The face of the target considered here is built mainly from β-strands, and it poses a mixed chemical problem. Greasy side chains, which reward close nonpolar packing, sit among threonines, serines and a tyrosine that can form hydrogen bonds, with a lysine toward one side. A binder has to cover the nonpolar surface without leaving the polar groups unsatisfied.

The target is holo-[acyl-carrier-protein] synthase from an Actinomycetes bacterium, an enzyme that attaches the phosphopantetheine arm to acyl carrier protein. The binder is a 69-residue minibinder. Structures and outcomes alike were computed, not measured: each verdict is an in silico prediction of binding, taken from a model's score for the interface.

Target sequence: MGTDIIEVDRIAAAIEKNNTFKKRVYTVSEIKYCEKKAKGKYPSYAARFAAKEAVAKSLLEGVGKNVSLVEIELSKSGNGAPFIVLHGKTLEYSRTLGIAEIKISVSATNNFAVAYAISIK

Starting design: MKKEEKKLFYGVYAMMALILGEDDPLVKKFIKRFKKQVDKSKTIEEAFEKTTKNMEEFKKAVEEKRKNQ

Predicted structure:
């Protein structure tokens, strides 16, 4: 199980300060989604960052080399419900842990994002 | 905490319902507990810490239930 809380302003600063941060952390689909938001752009980025960190913690027992944030994608179903898609080495690592599903909860205000992740075997 | 801040924690209810079903007694029990903890917390940090601990307990309860199925 993993959780994360992050200030929206810290994510906004990271994106604006470093031209590569966005591409290193977020998938193309996530960037496209967040950039379409008017006032919700940075809360949406923060929500995804919190979700990625929560999932990474739910997969890790102190090891980051097998898990990459860009390989943890937050997606939405047709009804808007969030779900996680794992890619690359992060997907392979999750399989070695015997994880059958990952359930996620993500919420954001203008100031904070909070995420909960449960990995279930 | 402010009403807007409490909303940060509401999404966990939907997640629990997706895992076990909204009518499951464990889901009802943990939603009630989470709501009480959020309502009693003075800061976002306090609510986050308490709800994190309770999600760990919820995960353990789910695993126990599924082992017996």
């Amino acid at each position: 199980m993993g959780t994360d809380i992050i200030e929206v302003d810290r994510i906004a600063a990271a994106i604006e300060k470093n031209n590569t941060f966005k591409k290193r952390v977020y998938t193309v689909s996530e960037i496209k989604y967040c950039e379409k938001k008017a006032k919700g752009k940075y809360p949406s980025y923060a929500a995804r960052f919190a979700a990625k960190e929560a999932v990474a913690k739910s997969l890790l027992e102190g090891v980051g080399k097998n898990v990459s944030l860009v390989e943890i994608e937050l997606s939405k179903s047709g009804n808007g419900a969030p779900f996680i898609v794992l890619h690359g080495k992060t997907l392979e690592y999750s399989r070695t842990l015997g994880i059958a599903e990952i359930k996620i909860s993500v919420s954001a205000t203008n100031n904070f994002a909070v995420a909960y992740a449960i990995s279930i075997k | 905490m402010k009403k807007e801040e409490k909303k940060l924690f509401y999404g966990v209810y939907a997640m629990m319902a997706l895992i076990l079903g909204e009518d499951d007694p464990l889901v009802k029990k943990f939603i009630k507990r989470f709501k009480k903890q959020v309502d009693k917390s003075k800061t976002i940090e306090e609510a986050f810490e308490k709800t994190t601990k309770n999600m760990e307990e919820f995960k353990k309860a789910v695993e126990e239930k599924r082992k017996n199925q």

The starting design met the target through two helices. From helix 1, Leu8 packed against the target's Ser107, Ala108, Thr109, Phe112 and Val114, while Met15 covered Lys103, Ile104, Ser105, Tyr116 and Ile118. The backbones of Leu8, Gly11 and Val12 hydrogen-bonded to target serines. From helix 3, Phe48 packed on the target's Thr3, Asp4, Ile5 and Val114, Thr51 and Thr52 hydrogen-bonded to Tyr116 and Thr3, and Met55, Glu56 and Lys59 reached Met1. This design was the first template.

## Variant 1: Leu8Tyr

The first variant carried Leu8Tyr, in helix 1. Predicted binding was reduced, and the template stayed as it was. Tyr8 gained hydrogen bonds to the target's Thr109 and to the backbone of Phe112, and kept its packing on Ala108, Thr109, Phe112 and Val114, but no longer packed on Ser107. The added polar contacts did not pay in the model, perhaps because the larger, more polar ring suited this largely nonpolar patch less well than leucine.

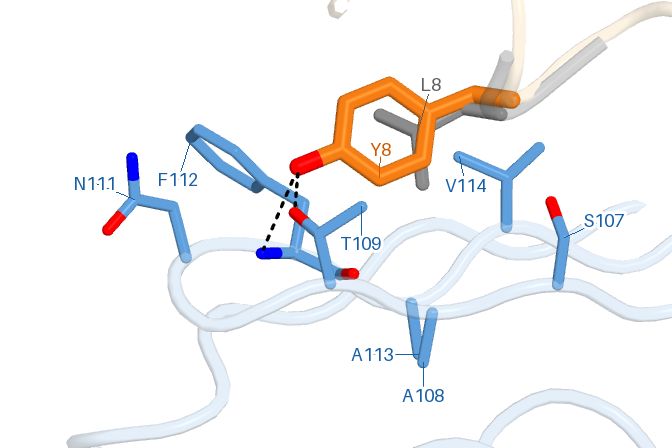
Leu8Tyr beside the target's Ser107, Ala108, Thr109, Asn111, Phe112, Ala113 and Val114, with the old side chain in gray, the new one in orange and the target's residues in blue. These views use one predicted model apiece and draw its polar contacts as dashes; the description keeps to bonds found in a majority of the models.

## Variant 2: Met15Ile and Ile44Met

Two substitutions were made together: Met15Ile in helix 1 and Ile44Met in helix 3. The variant scored below the template, which was retained. Ile15 lost the packing that Met15 had made on the target's Lys103, whereas Met44 added Ile5 to the existing contact with Phe112. Elsewhere, the Val12 backbone hydrogen bond to Ser105 and the packing of Phe48 on Val114 disappeared. The shorter reach of isoleucine may have contributed, but the pair cannot be separated.

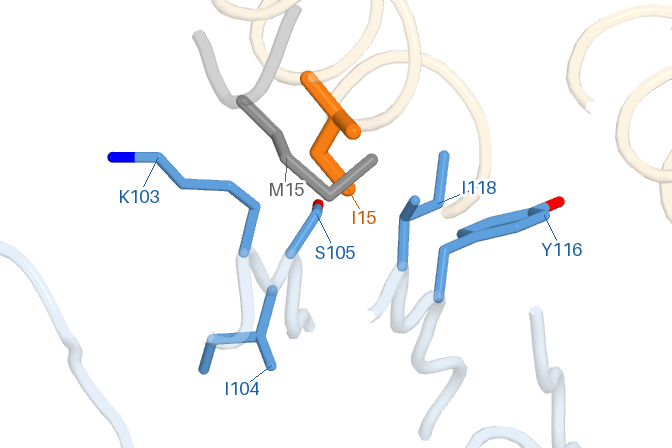
Met15Ile beside the target's Lys103, Ile104, Ser105, Tyr116 and Ile118.

## Variant 3: Thr52Ser

Thr52Ser, in helix 3, removed a single methyl group. Predicted binding was improved, and the variant became the new template. Ser52 kept both the hydrogen bond to the target's Thr3 and the packing against it. Around it, Phe34 of helix 2 now packed on Tyr116, and the Lys59 side chain hydrogen-bonded to the backbone of Ser119. A smaller side chain that retained its hydroxyl may have let the neighbouring contacts settle, though the direct contacts alone do not explain the gain.

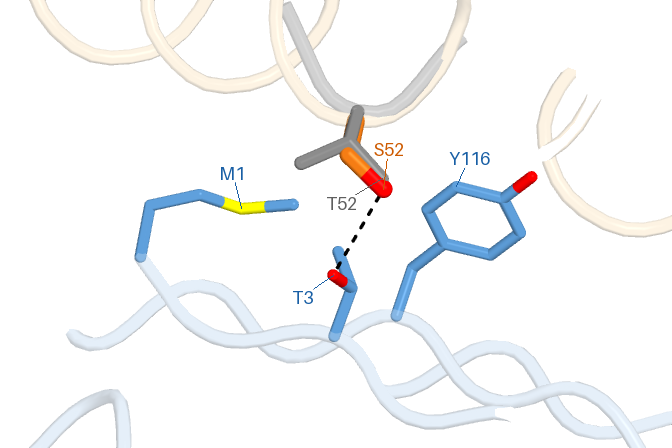
Thr52Ser beside the target's Met1, Thr3 and Tyr116.

## Variant 4: Met15Leu

On the template now carrying Ser52, Met15Leu was tested alone. It scored below the template and was not carried forward. Leu15 still packed on the target's Lys103, Ile104, Ser105 and Tyr116 but lost Ile118. The packing of Phe9 on Tyr116 and the hydrogen bond from Lys59 to the Ser119 backbone were lost as well. Leucine is as nonpolar as this site seems to ask, but its shorter side chain probably covered less of it.

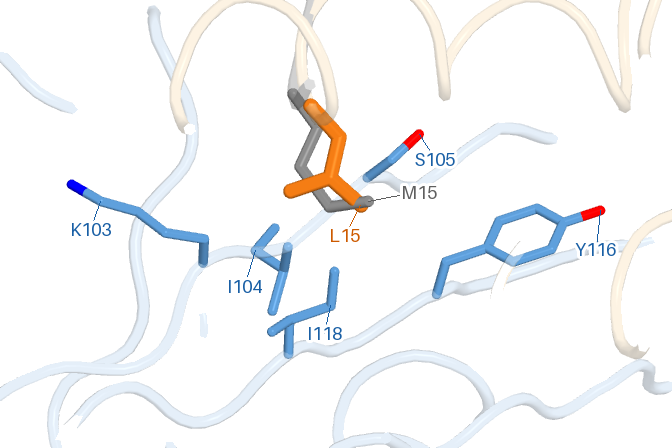
Met15Leu beside the target's Lys103, Ile104, Ser105, Tyr116 and Ile118.

## Variant 5: Lys7Asn and Gly11Asn

This variant combined Lys7Asn and Gly11Asn, both in helix 1. Predicted binding was strongly reduced, and the template was unchanged. Lys7 had only grazed the target's Ser107, and Asn7 had no steady contact. Gly11 had hydrogen-bonded through its backbone to Ser105; Asn11 merely grazed Ser107. Met15 lost Lys103 and Ile104 and turned up against Pro82 instead. A side chain where glycine had none may have displaced the helix, but the two substitutions were not isolated.

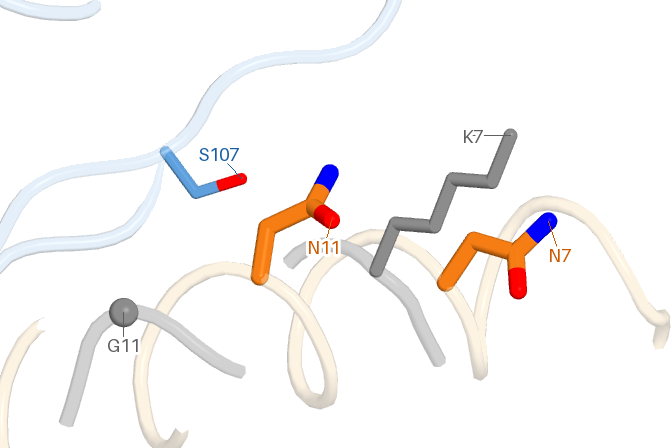
Gly11Asn and Lys7Asn beside the target's Ser107, with the old binder laid onto the new pose.

## Variant 6: Gly11Arg and Ser52Arg

Gly11Arg in helix 1 was paired with Ser52Arg in helix 3. The variant scored far below the template, which was kept. Arg11 lost the backbone hydrogen bond to the target's Ser105 and lightly touched Ser107 and Ala108. Arg52 still packed on Thr3 but no longer hydrogen-bonded to it. Met15 again lost Lys103 and Ile104. Two long, charged side chains in place of two small ones plausibly crowded the interface; which did more harm is unknown.

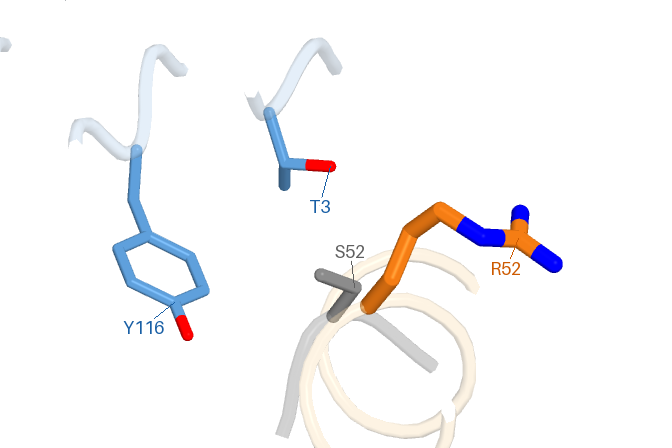
Ser52Arg beside the target's Thr3 and Tyr116.

## Variant 7: Leu18Glu and Glu45Phe

Here Leu18Glu in helix 1 was combined with Glu45Phe in helix 3. Predicted binding was improved, and both substitutions entered the template. Leu18 had made no steady contact, whereas Glu18 formed a salt bridge with the target's Lys103. Glu45 had only grazed Phe112; Phe45 packed on both Ile5 and Phe112. A salt bridge between Arg66 and the target's Glu101 was lost. Opposite charges at one site and an aromatic ring on nonpolar residues at the other both suit their surroundings, but the gain cannot be divided between them.

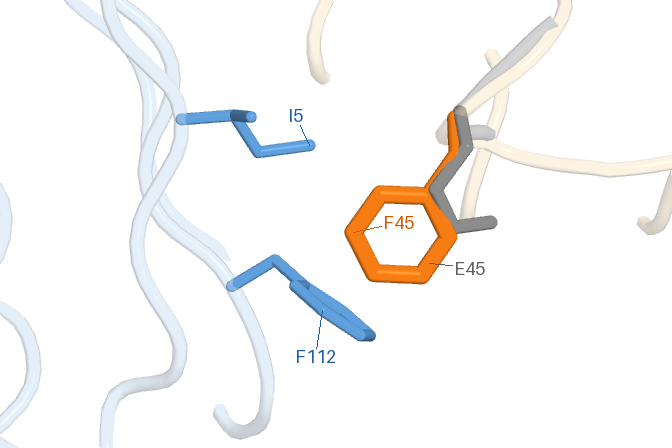
Glu45Phe beside the target's Ile5 and Phe112.

## Variant 8: Val12Leu

Val12Leu, in helix 1, enlarged a side chain close to the target's Ser105 and Tyr116. Predicted binding was reduced, so the template still carried Val12. Leu12 preserved the backbone hydrogen bond to Ser105 and the packing on Tyr116 but lost its packing on Ser105. Phe9 lost Val114, Ile19 lost Ile118 and Phe34 lost Tyr116, while Met55 gained Ile118. The extra bulk probably disturbed the neighbours more than it helped.

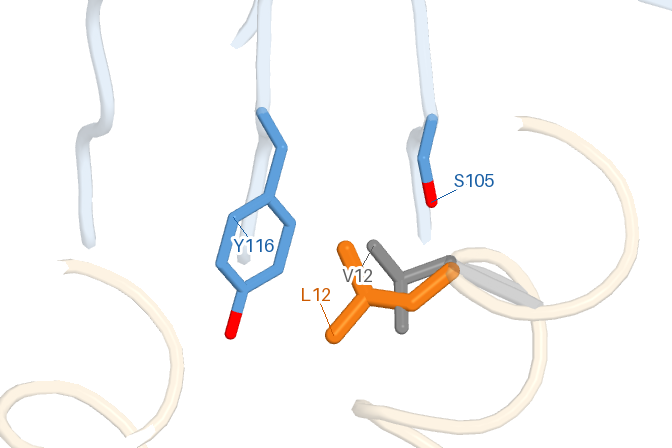
Val12Leu beside the target's Ser105 and Tyr116.

## Variant 9: Glu56Lys

Glu56Lys reversed a charge in helix 3. Predicted binding was unchanged, and the template was not replaced. Glu56 had packed on the target's Met1, and Lys56 did the same. Because the methionine side chain is uncharged, the sign of the charge facing it probably mattered little.

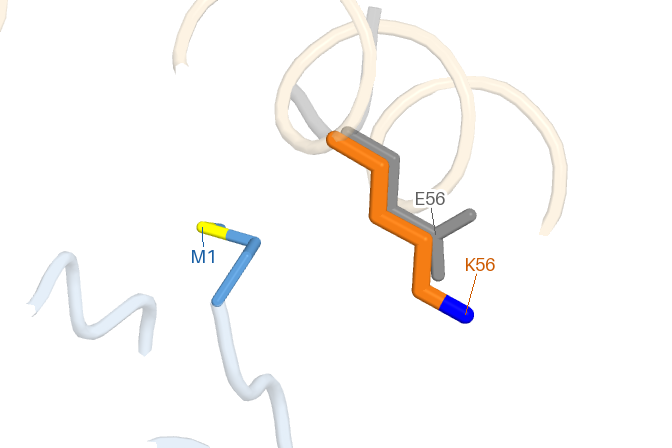
Glu56Lys beside the target's Met1.

## Variant 10: Val12Leu and Met55Phe

Val12Leu returned, now accompanied by Met55Phe in helix 3. This variant scored below the template, which stood. Leu12 again lost the packing on the target's Ser105. Phe55 gave up Met1, kept Tyr116 and gained Thr3, Ala117 and Ile118. The Gly11 backbone hydrogen bond to Ser105 was also lost, as were Ile19 on Ile118 and Lys59 on Met1. Val12Leu had reduced predicted binding alone, so it may account for much of the result; the share due to Phe55 was not resolved.

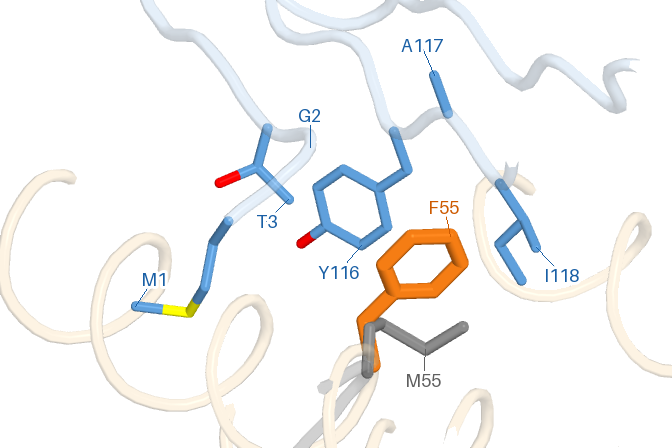
Met55Phe beside the target's Met1, Gly2, Thr3, Tyr116, Ala117 and Ile118.

## Variant 11: Lys7Asn and Phe9Lys

Lys7Asn was paired with Phe9Lys, both in helix 1. Predicted binding was strongly reduced, and neither substitution was adopted. Phe9 had packed on the target's Val114; Lys9 made no steady contact, and neither did Asn7. Leu8 lost Phe112, though its backbone hydrogen-bonded to Ser107, and Phe34 lost Tyr116. Exchanging an aromatic ring for a charged chain beside a valine is a likely cause, but Lys7Asn was never separated from its partners.

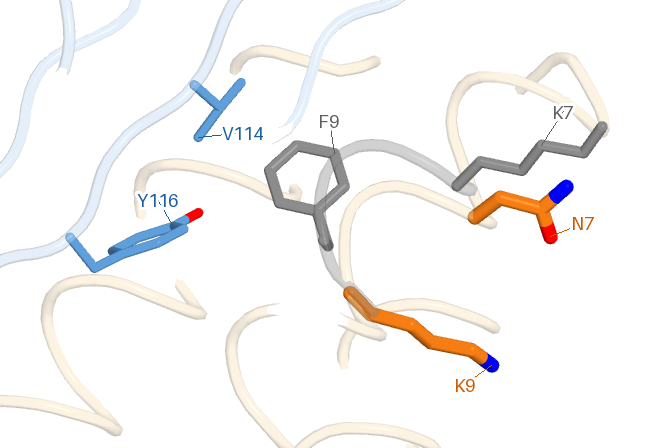
Phe9Lys and Lys7Asn beside the target's Val114 and Tyr116.

## Variant 12: Gly11Lys and Met55Phe

This variant joined Gly11Lys in helix 1 to Met55Phe in helix 3. Predicted binding was unchanged, and the template was retained. Lys11 lost the backbone hydrogen bond to the target's Ser105 and only skimmed Ser105, Val106 and Ser107. Phe55 exchanged Met1 for Thr3 and Ala117 while holding Tyr116, and Phe58 lost its packing on Ile118. Phe55's nonpolar contacts may have offset the losses, though the pairing leaves this open.

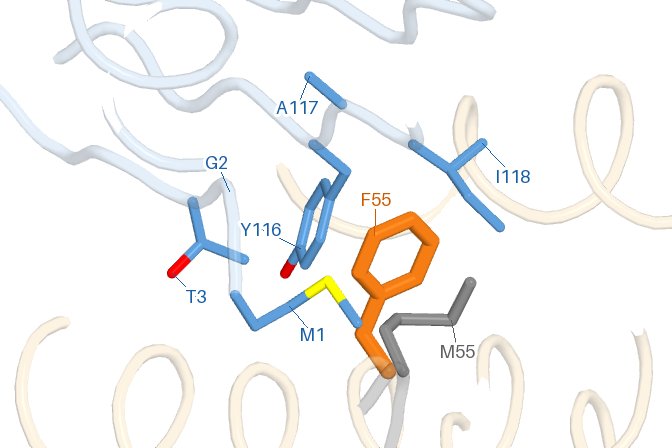
Met55Phe, from the variant that also carried Gly11Lys, beside the target's Met1, Gly2, Thr3, Tyr116, Ala117 and Ile118.

## Variant 13: Thr51Trp

Thr51Trp placed a large aromatic side chain in helix 3. The variant scored far below the template, which kept Thr51. Thr51 had both hydrogen-bonded to and packed on the target's Tyr116. Trp51 packed on Val114, Ala115 and Tyr116 but lost that hydrogen bond, and Val12 and Phe34 both lost Tyr116. More direct packing did not compensate, probably because tryptophan was too bulky for a place held by threonine.

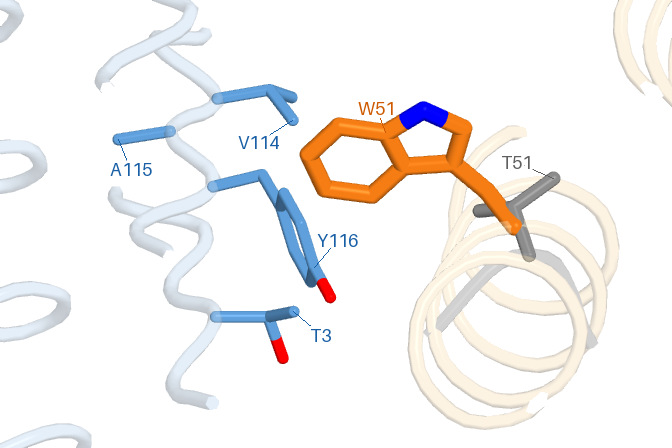
Thr51Trp beside the target's Thr3, Val114, Ala115 and Tyr116.

## Variant 14: Phe48Leu and Phe58Arg

Two phenylalanines of helix 3 were replaced together, through Phe48Leu and Phe58Arg. Predicted binding was strongly reduced, and the template was unchanged. Phe48 had packed on the target's Thr3, Asp4, Ile5 and Val114, and Phe58 on Ile118. The model did not place this variant reliably, so its new contacts cannot be read. Losing two aromatic rings, one of them to a charged side chain, is a plausible cause, without showing which mattered more.

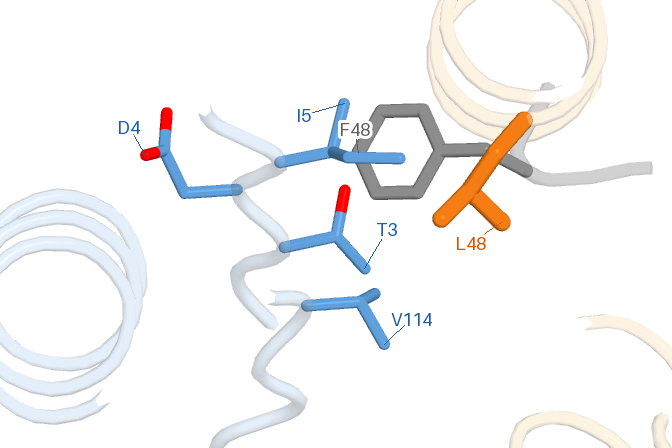
Phe48Leu beside the target's Thr3, Asp4, Ile5 and Val114.

## Variant 15: Phe58Ser

Phe58Ser changed the second of those positions alone. The variant scored far below the template, which retained Phe58. The ring had packed on the target's Ile118; with serine there, the binder was once more not placed with confidence, leaving no contacts to compare. A small polar side chain cannot replace the nonpolar surface of phenylalanine, which probably explains at least part of the loss.

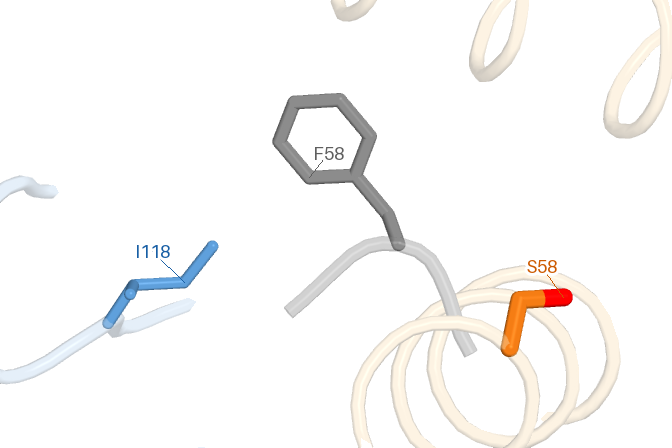
Phe58Ser beside the target's Ile118, with the variant laid onto the earlier design's pose.

## Variant 16: Met15Leu

Met15Leu was tried again, this time on the template carrying Glu18 and Phe45. Predicted binding was unchanged, and Met15 remained in place. Leu15 packed on the target's Lys103, Ile104 and Ser105 but lost Tyr116 and Ile118, and the Gly11 backbone hydrogen bond to Ser105 disappeared. The same substitution had scored below the earlier template. The newer background may have made it more tolerable, but the contacts do not show how.

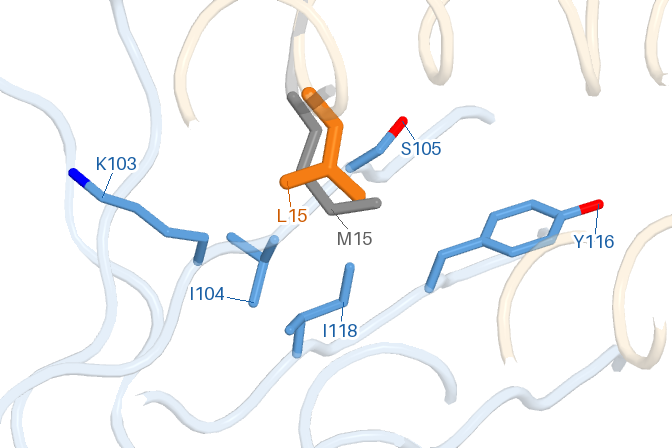
Met15Leu beside the target's Lys103, Ile104, Ser105, Tyr116 and Ile118, on the template carrying Glu18 and Phe45.

## Variant 17: Ile44Pro and Met55Phe

Ile44Pro and Met55Phe were introduced together in helix 3. Predicted binding was unchanged, and the template was kept. Although proline often disrupts helices, Pro44 still packed on the target's Phe112, as Ile44 had. Phe55 again traded Met1 for Thr3 and Ala117. Met15 lost Tyr116 and Ile118, while Phe45 gained Glu7 and Arg66 gained Ile120. Preserved nonpolar contact at position 44 may have helped, but gains and losses were mixed.

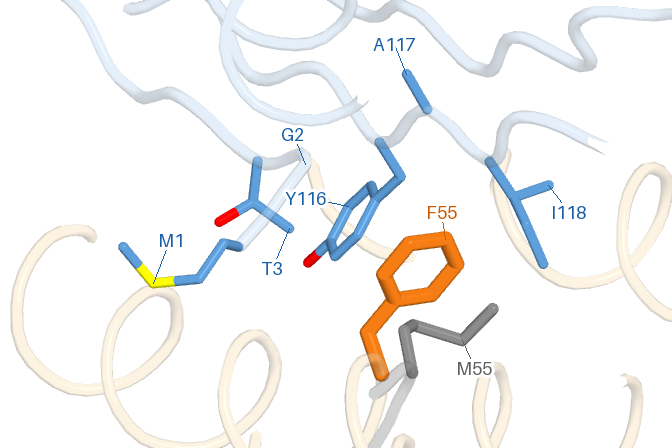
Met55Phe, from the variant that also carried Ile44Pro, beside the target's Met1, Gly2, Thr3, Tyr116, Ala117 and Ile118.

## Variant 18: Glu22Lys and Glu56Lys

Glu22Lys, in a loop, was combined with Glu56Lys in helix 3. Predicted binding was unchanged, and neither substitution was carried forward. Position 22 had no steady target contact before or after, and Lys56 packed on the target's Met1 as Glu56 had. The salt bridge between Glu18 and the target's Lys103 was absent, yet the score did not move, so that bridge may contribute only modestly.

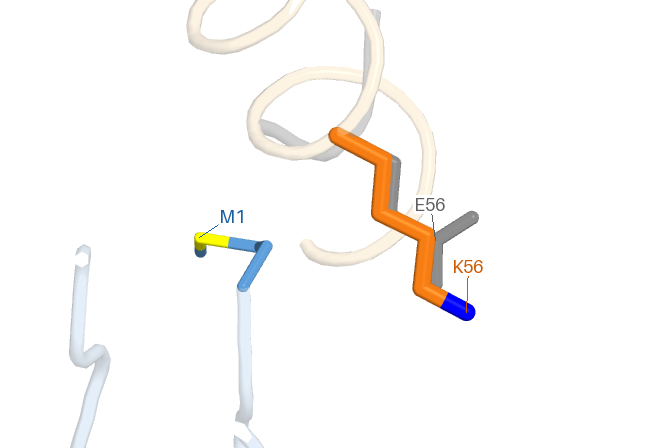
Glu56Lys, from the variant that also carried Glu22Lys, beside the target's Met1.

## The resulting design and what the site favors

The best design was therefore the template carrying Thr52Ser, Leu18Glu and Glu45Phe. Its predicted binding was greatly improved over the starting design, and its interface was modelled with confidence.

Final design: MKKEEKKLFYGVYAMMAEILGEDDPLVKKFIKRFKKQVDKSKTIFEAFEKTSKNMEEFKKAVEEKRKNQ

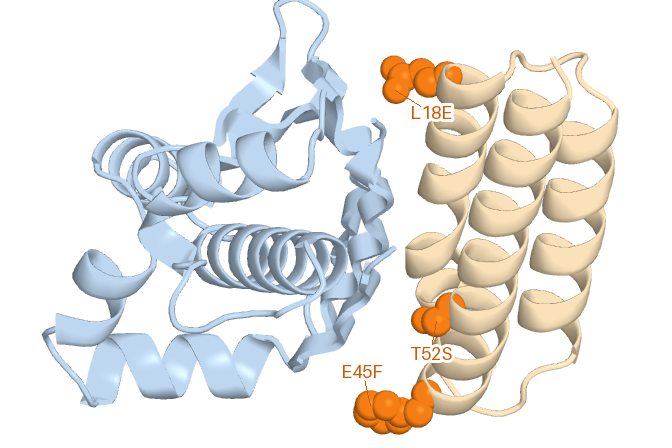
The whole final complex, with the target in pale blue, the binder in pale orange and the side chains that differ from the start, at positions 18, 45 and 52, as orange spheres.

The predictions favor a binder that lays nonpolar side chains from two helices across the target's strands. In helix 1, Leu8 and Val12 were each preferred to the larger residue tried alone. Position 15 favors a long, flexible nonpolar side chain: methionine was never surpassed, although leucine matched it on the later template. Phe9 appears to need its nonpolar ring near Val114, but its replacement by lysine was tested only alongside Lys7Asn.

In helix 3, Phe58 is the clearest requirement, since serine alone was strongly unfavorable. Phe48 probably matters too, though it was changed only together with Phe58. Phenylalanine at position 45, beside Ile5 and Phe112, belonged to an improving pair, as did the acid at position 18 facing Lys103; their separate contributions are unknown. Position 55 seems to accept methionine or phenylalanine, and position 56 accepts either charge against Met1.

Polar contacts are best made by small side chains. Serine at position 52 keeps its hydrogen bond to Thr3, and threonine at position 51 keeps its own to Tyr116. Bulk is best avoided at position 51, and probably at 52, where arginine was tried only with Gly11Arg. Gly11 is less certain: asparagine and arginine appeared in strongly reduced pairs, but lysine appeared in an unchanged one. Across the site, the predictions reward side chains that fit without disturbing their neighbours more than they reward added contacts.